# A nanobody against the helical face of a bacterial toxin

The surface this nanobody covers is mostly helical. One helix of the target, a bacterial toxin, presents a row of acidic side chains beside a strip of nonpolar ones, and a second helix and a short strand widen that strip into a hydrophobic patch.

Target sequence, possibly one domain of the toxin: MPEYRLSKLARLDLIEIADYTVDTWGQKQATSYLDGLFACFGRIAQSPEMGRTCNRIRPGYRRVEHEKHVVIYRAEASGIFISRVLHQRMLPRHQIFEDV

Starting nanobody: QVQLVESGGALVQPGGSLRLSCAASGFTLKPYVTRWYRQAPGKEREWVAAIKRIRGGKTYEDSVKGRFTISRDDARNTVYLQMNSLKPEDTAVYYCAARGIDLSDDNKLRFRYEHWGQGTQVTVSS

Predicted starting complex, target first:
Amino acid sequence: MPEYRLSKLARLDLIEIADYTVDTWGQKQATSYLDGLFACFGRIAQSPEMGRTCNRIRPGYRRVEHEKHVVIYRAEASGIFISRVLHQRMLPRHQIFEDV
Amino acid sequence: QVQLVESGGALVQPGGSLRLSCAASGFTLKPYVTRWYRQAPGKEREWVAAIKRIRGGKTYEDSVKGRFTISRDDARNTVYLQMNSLKPEDTAVYYCAARGIDLSDDNKLRFRYEHWGQGTQVTVSS
């Protein structure tokens, strides 16, 4: 099955989202929200072309919106690489990205 | 043993400044989100500021934006809260906390220890 893998920065993004969500709505809601993001990553992995291209941010990357966050990723031979998970109010062009 | 110790609380006049310190021993702060909270008498504890993991991104509660600055000194394993233009409503016990949240390789959240300090009293009064 097509799979997804997370950049080091995307993993940190997810942990920061979880920290915020715990502070605001508690652990149960944090787990539920992240499970929704993981399901979103799975859906993207099955249809990598579903996201909009975002060449202004990084050539070859796409974006999908999920609730309050934007998933920035690229296709790979065996799935997708999730580069960042940014809050919808962040300016992606001001963010640092990793390729591995 | 794991410990967070706040210091720097004092009595100051309105408009004054203070710098609070939160020193960690027994663990390294840098991989944790470190937060400052405060609790005034008879009120619920409220969040004040946070400094994010590795990258050091900073966020603030609206009433302290522009007046308070959170920072981290990795060499001293210490987080600071610089408080300027202090007001009487800033009077509270200030606590720092570090939360260990982890994302396993199989994408499960793991909630580790939440470490809290003992608090330091800030009083803003004439």

Numbering is sequential along each chain and follows no antibody scheme. In the starting design, the binder's CDR1 faces target Asp19 and Asp23, while CDR2 lies against target Leu12, Ile15 and Glu16. CDR3 spreads over the nonpolar surface, from target Val22 to Phe38 and Tyr4.

All structures and binding effects described here are computed, not measured. Each variant makes one edit to the best design so far.

## CDR3 and the hydrophobic patch

The first variant, K108R, scores about level with the starting design and is not kept. Neither lysine nor arginine at this CDR3 position holds a lasting contact with the toxin, and the charge is unchanged, which probably explains the indifference.

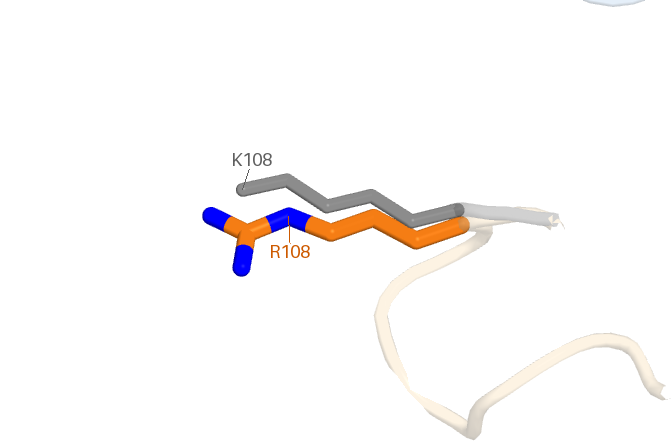
K108R, with the old side chain in gray and the new in orange; target residues, blue in other close-ups, are too distant to be drawn. Dashes in these pictures mark polar contacts in a single prediction; the text goes by what most predictions agree on, which may be fewer bonds.

L109I leaves predicted affinity about where it was, so leucine stays. Binder Leu109 rests against target Ala18, Ala30 and Leu34. Isoleucine, which branches closer to the backbone, loses Ala30 but keeps the others, apparently enough to cover this greasy spot between the helices.

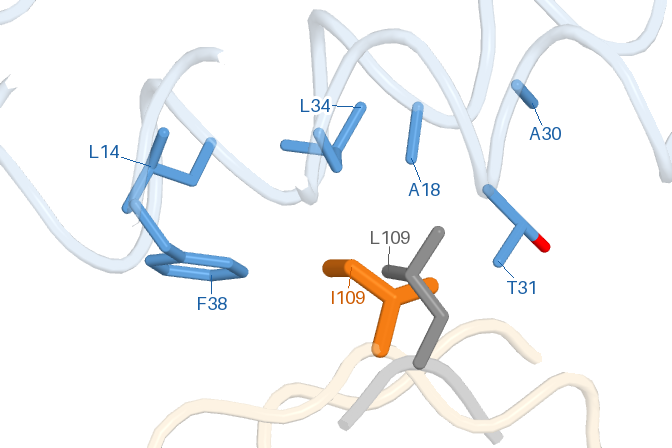
L109I among target Ala18, Ala30, Leu34 and their neighbors.

L103A is expected to reduce affinity sharply and is discarded. Binder Leu103 nestles among target Arg11, Leu14, Ile15 and Phe38, and its backbone hydrogen-bonds to Arg11. With alanine, the model cannot place the binder reliably. Alanine could still make the backbone bond, so the likely cause is the loss of nonpolar bulk: a methyl group cannot fill the space of a leucine.

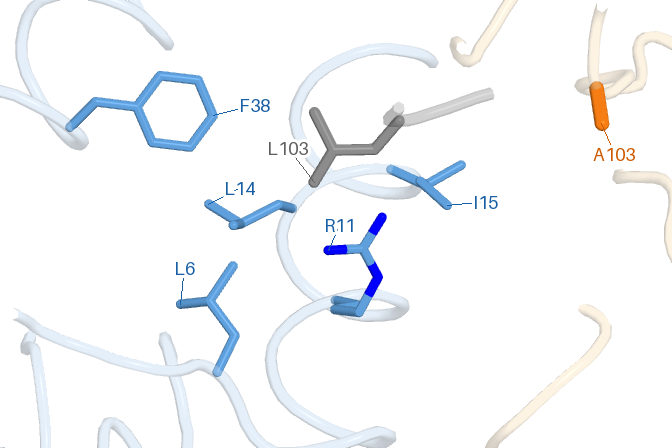
L103A laid onto the earlier design's pose, with target Leu6, Arg11, Leu14, Ile15 and Phe38.

With N107I, the nanobody is about as likely to bind as before, by the model, and the starting design stands. Binder Asn107 hydrogen-bonds to target Tyr4 and touches Phe38. Isoleucine keeps Phe38 and exchanges the hydrogen bond for nonpolar contact with Tyr4 and Leu6, a trade that seems to come out even.

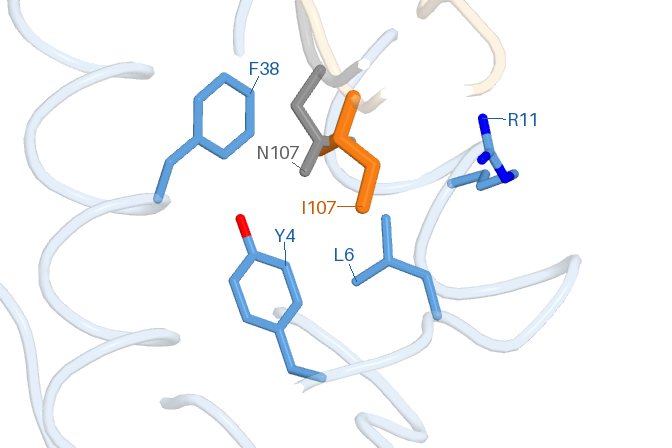
N107I beside target Tyr4, Leu6, Arg11 and Phe38.

## CDR2 and CDR3 along the acidic helix and its flank

The variant R53A scores above the starting design and becomes the best design so far. In CDR2, Arg53 leans on target Ile15, whereas alanine has no persistent partner. The contacts alone do not explain the gain. One possibility is that a long, charged side chain is costly to hold against a nonpolar residue when it forms no salt bridge in return.

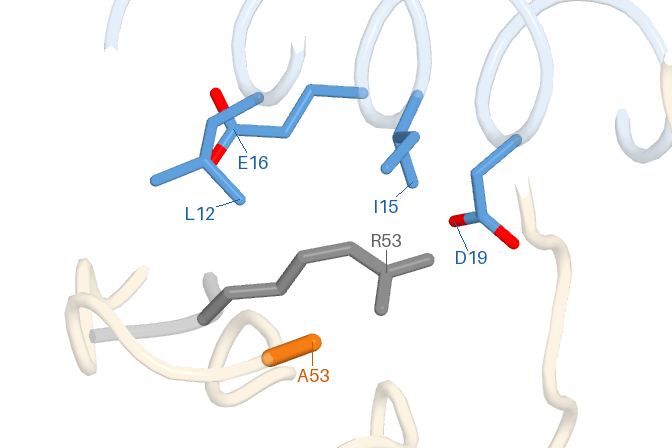
R53A near target Leu12, Ile15, Glu16 and Asp19.

Adding R99N to this design is expected to reduce affinity, and the edit is dropped. Arg99 of CDR3 now forms salt bridges with target Asp19 and Asp23 and lies against Val22. Asparagine, shorter and neutral, maintains none of these. The effect also reaches CDR2, where binder Lys52 loses target Glu16 and binder Arg55 loses a hydrogen bond to the backbone of target Leu12.

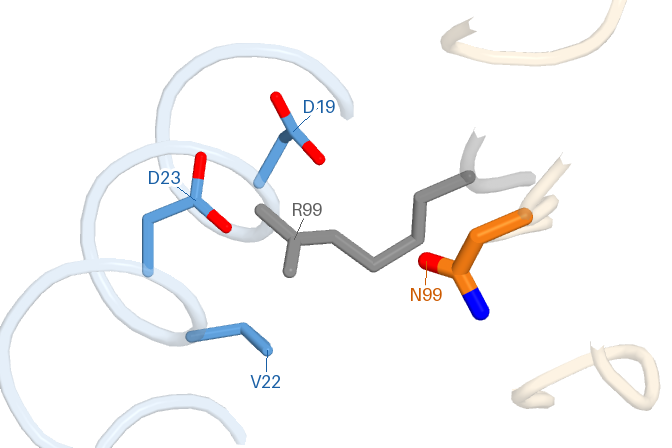
R99N opposite target Asp19, Val22 and Asp23.

N107P scores far below the best design so far and is rejected. The model finds no dependable arrangement for the complex, so there are no new contacts to compare with those of Asn107 to target Tyr4 and Phe38. Isoleucine gives up the Tyr4 hydrogen bond at little cost, which points to a problem specific to proline. Its ring restricts the backbone and removes the amide hydrogen, and may distort CDR3.

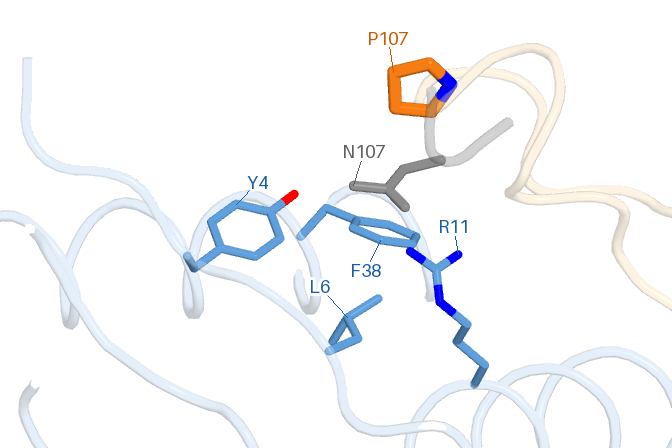
N107P with target Tyr4, Leu6, Arg11 and Phe38.

L109I, tried now alongside Ala53, again makes little difference to predicted affinity and is not adopted. As before, isoleucine meets target Ala18 and Leu34 but misses Ala30. Nearby contacts shift, including loss of the backbone hydrogen bond from binder Ser104 to target Arg11, without an evident net cost.

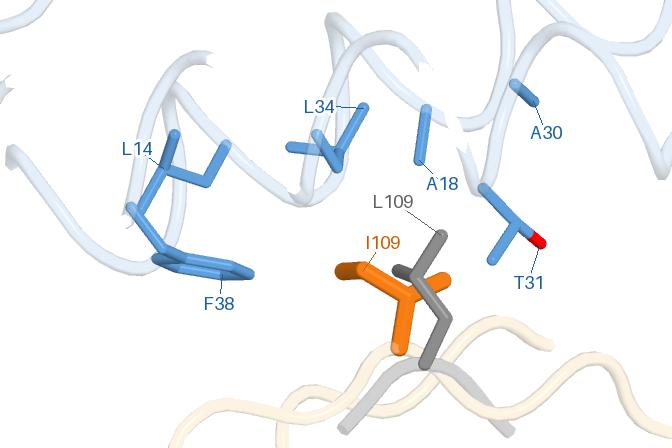
L109I with target Leu14, Ala18, Ala30, Thr31, Leu34 and Phe38.

The R99Y variant is less likely to bind, by the model, so arginine remains. Tyrosine only grazes target Val22 and cannot replace the salt bridges to Asp19 and Asp23. Binder Lys52 leaves target Glu16 for those aspartates, but this does not make up the loss. Since a small and a large neutral residue both fall short, position 99 appears to need a positive charge with long reach.

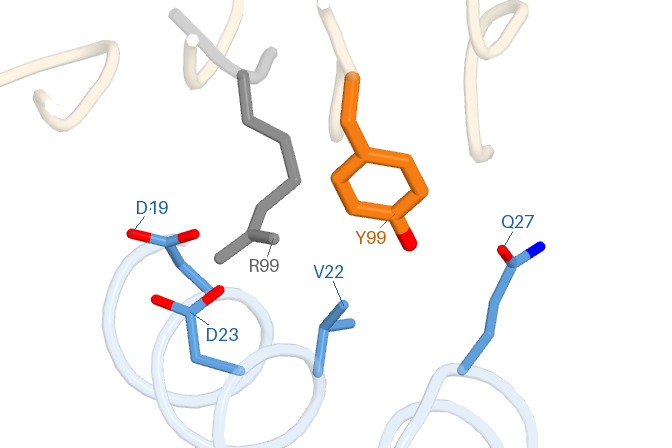
R99Y facing target Asp19, Val22, Asp23 and Gln27.

R55G is expected to reduce affinity and is set aside. In the best design so far, binder Arg55 lies across target Leu9 and Leu12, hydrogen-bonds to the Leu12 backbone, and pairs with Asp13 and Glu16. Glycine gives up all of this. It also removes a positive charge close to target Arg84, but the lost attractions seem to outweigh any relief from repulsion.

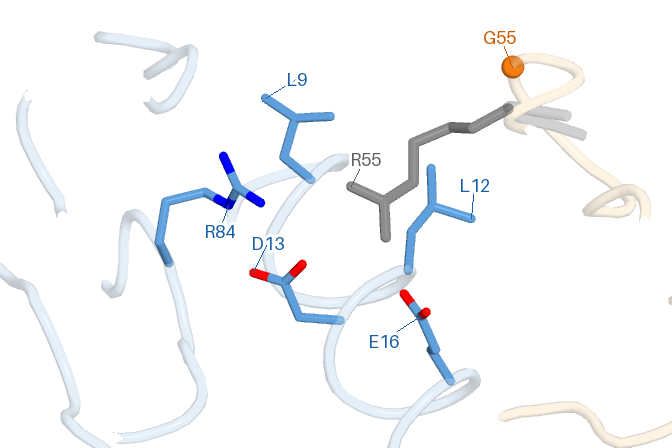
R55G near target Leu9, Leu12, Asp13, Glu16 and Arg84.

By the model, I101H makes the nanobody far less likely to bind, and isoleucine is retained. Binder Ile101 sits on the helix at target Ala18, Asp19 and Val22. The histidine variant yields no trustworthy placement. A flat, polar ring is plausibly a poor substitute for a branched hydrocarbon here, even with an acidic neighbor.

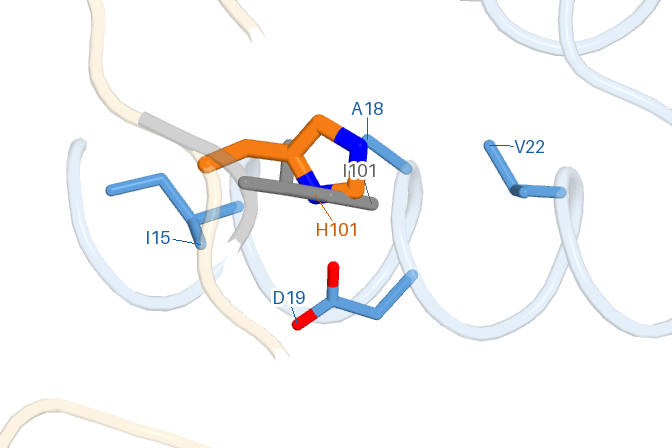
I101H against target Ile15, Ala18, Asp19 and Val22.

N107L scores on a par with the best design so far and is not carried forward. Like isoleucine, leucine replaces the hydrogen bond to target Tyr4 with nonpolar contact to Tyr4 and Leu6, while still touching Phe38. Extra hydrophobic contact does not necessarily help when it displaces a polar bond.

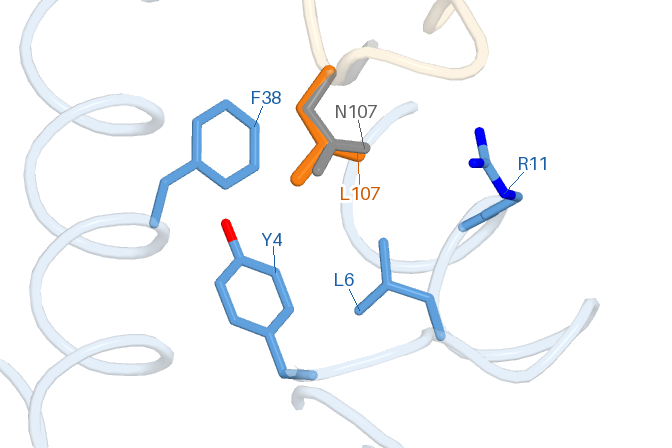
N107L next to target Tyr4, Leu6, Arg11 and Phe38.

D102T is expected to enhance affinity, making R53A/D102T the best design so far. Binder Asp102 only brushes target Ile15, and threonine makes no consistent contact, so no new interaction accounts for the result. Removing a negative charge may ease the approach to an acidic helix, or threonine may better support the loop between binder Ile101 and Leu103.

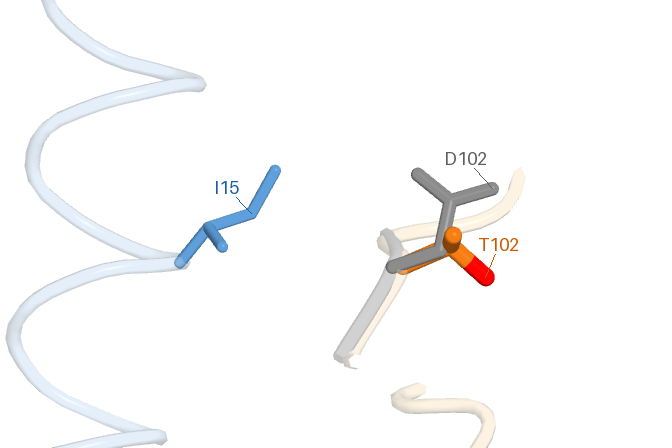
D102T beside target Ile15.

## CDR2 around target Glu16

The G57T variant scores below the best design so far, and glycine stays. Neither residue engages the toxin, yet the neighbors change: binder Lys52 moves its salt bridge from target Glu16 to Asp19, and binder Arg55 and Arg99 lose their hydrogen bonds to the target backbone. Glycine permits backbone angles that threonine disfavors, so the edit may act by reshaping CDR2.

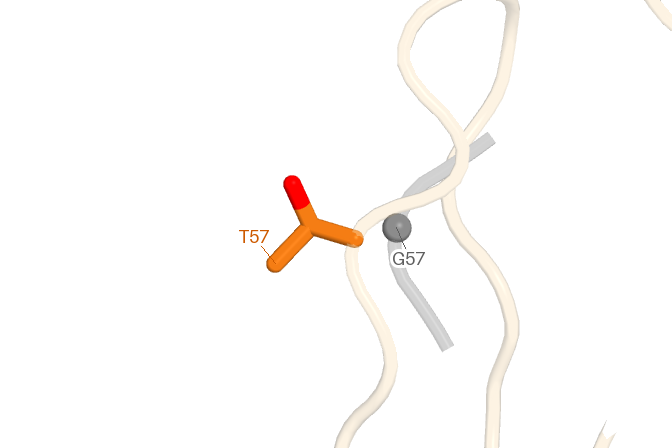
G57T, with no target residue close enough to be drawn.

K52T makes binding less likely, by the model, and is not kept. Threonine still touches target Glu16, but offers a hydrogen bond where lysine forms a salt bridge. Binder Arg55 also loses its bond to the backbone of target Leu12. A neutral partner seems to serve this glutamate less well than a charged one.

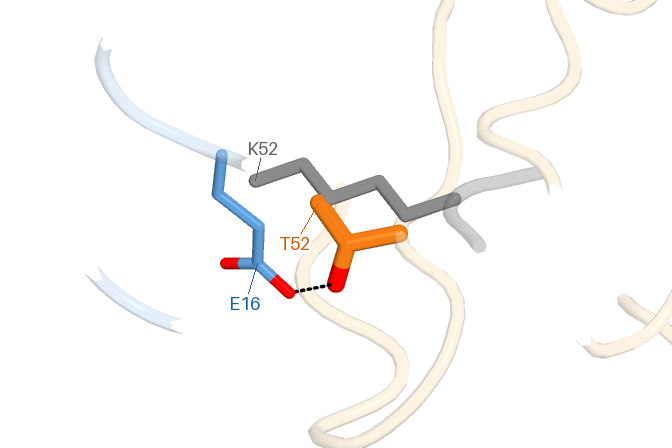
K52T opposite target Glu16.

## CDR1 opposite target Asp19 and Asp23

V33K is expected to enhance affinity and joins R53A/D102T in the best design so far. Binder Val33 touches target Asp19 but cannot complement its charge. Lysine preserves that contact and extends to form a salt bridge with Asp23. Binder Arg35 gives up a salt bridge to Asp19, yet the exchange appears favorable overall.

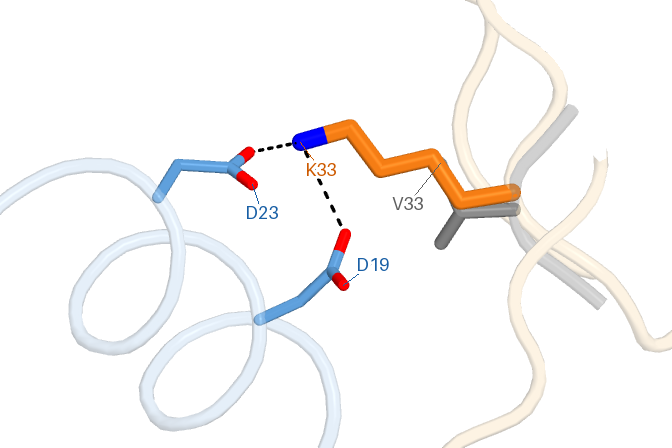
V33K facing target Asp19 and Asp23.

K33A scores far below the best design so far, so lysine is retained. Alanine loses the salt bridge to target Asp23 and scarcely reaches Asp19. Binder Arg35 regains Asp19, but binder Ile54 slips off target Leu12, and binder Ile101 shifts from target Val22 to Ile15. Taken with the valine comparison, this suggests that both charge and length matter at position 33.

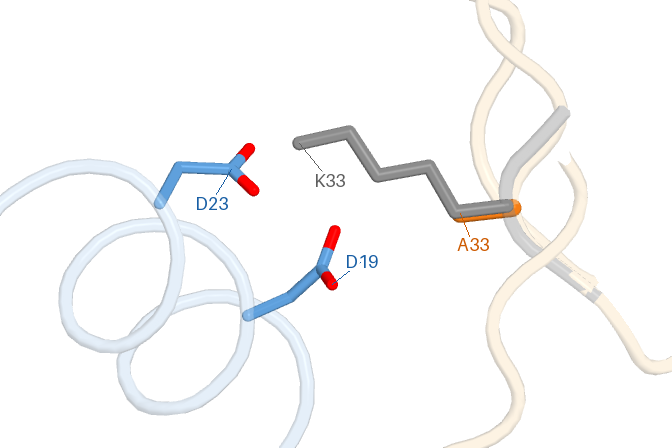
K33A facing target Asp19 and Asp23.

## The whole interface

The best design overall is V33K/R53A/D102T. It scores far above the starting nanobody, although its predicted interface is only moderately confident.

Final sequence: QVQLVESGGALVQPGGSLRLSCAASGFTLKPYKTRWYRQAPGKEREWVAAIKAIRGGKTYEDSVKGRFTISRDDARNTVYLQMNSLKPEDTAVYYCAARGITLSDDNKLRFRYEHWGQGTQVTVSS

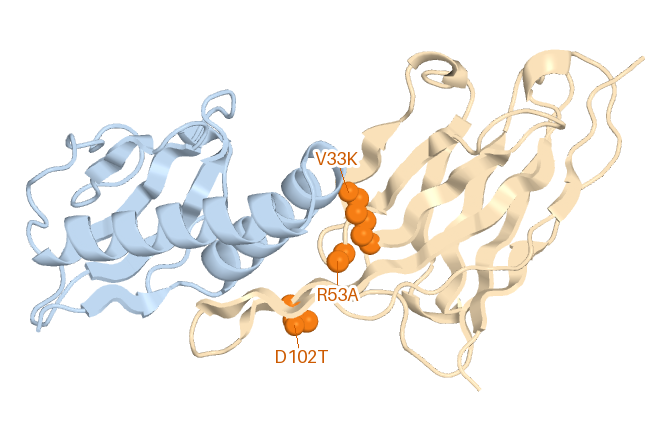
The final complex, with the target in pale blue, the binder in pale orange and the side chains that differ from the start as orange spheres.

The predictions favor long, positive side chains along the toxin's acidic row. Binder Lys33 and Arg99 serve target Asp19 and Asp23, Lys52 serves Glu16, and Arg55 spans Asp13 and Glu16. Every neutral alternative tried at these positions scores lower. Binder Arg35 also pairs with Asp23, though no edit tests it.

On the hydrophobic patch, the predictions favor substantial aliphatic side chains at binder positions 101 and 103. Position 109 accepts leucine or isoleucine, and position 107 accepts asparagine, isoleucine or leucine. Binder Ile54 and Phe111 add nonpolar contacts whose importance is untested. Near target Ile15, the model prefers small neutral residues, Ala53 and Thr102, to the original charged ones.

The changes to avoid, by the model, are shrinking Leu103, placing histidine at 101, and restricting the loops with proline at 107 or threonine at 57. Positive charge is best kept where it can reach an acidic partner on the toxin.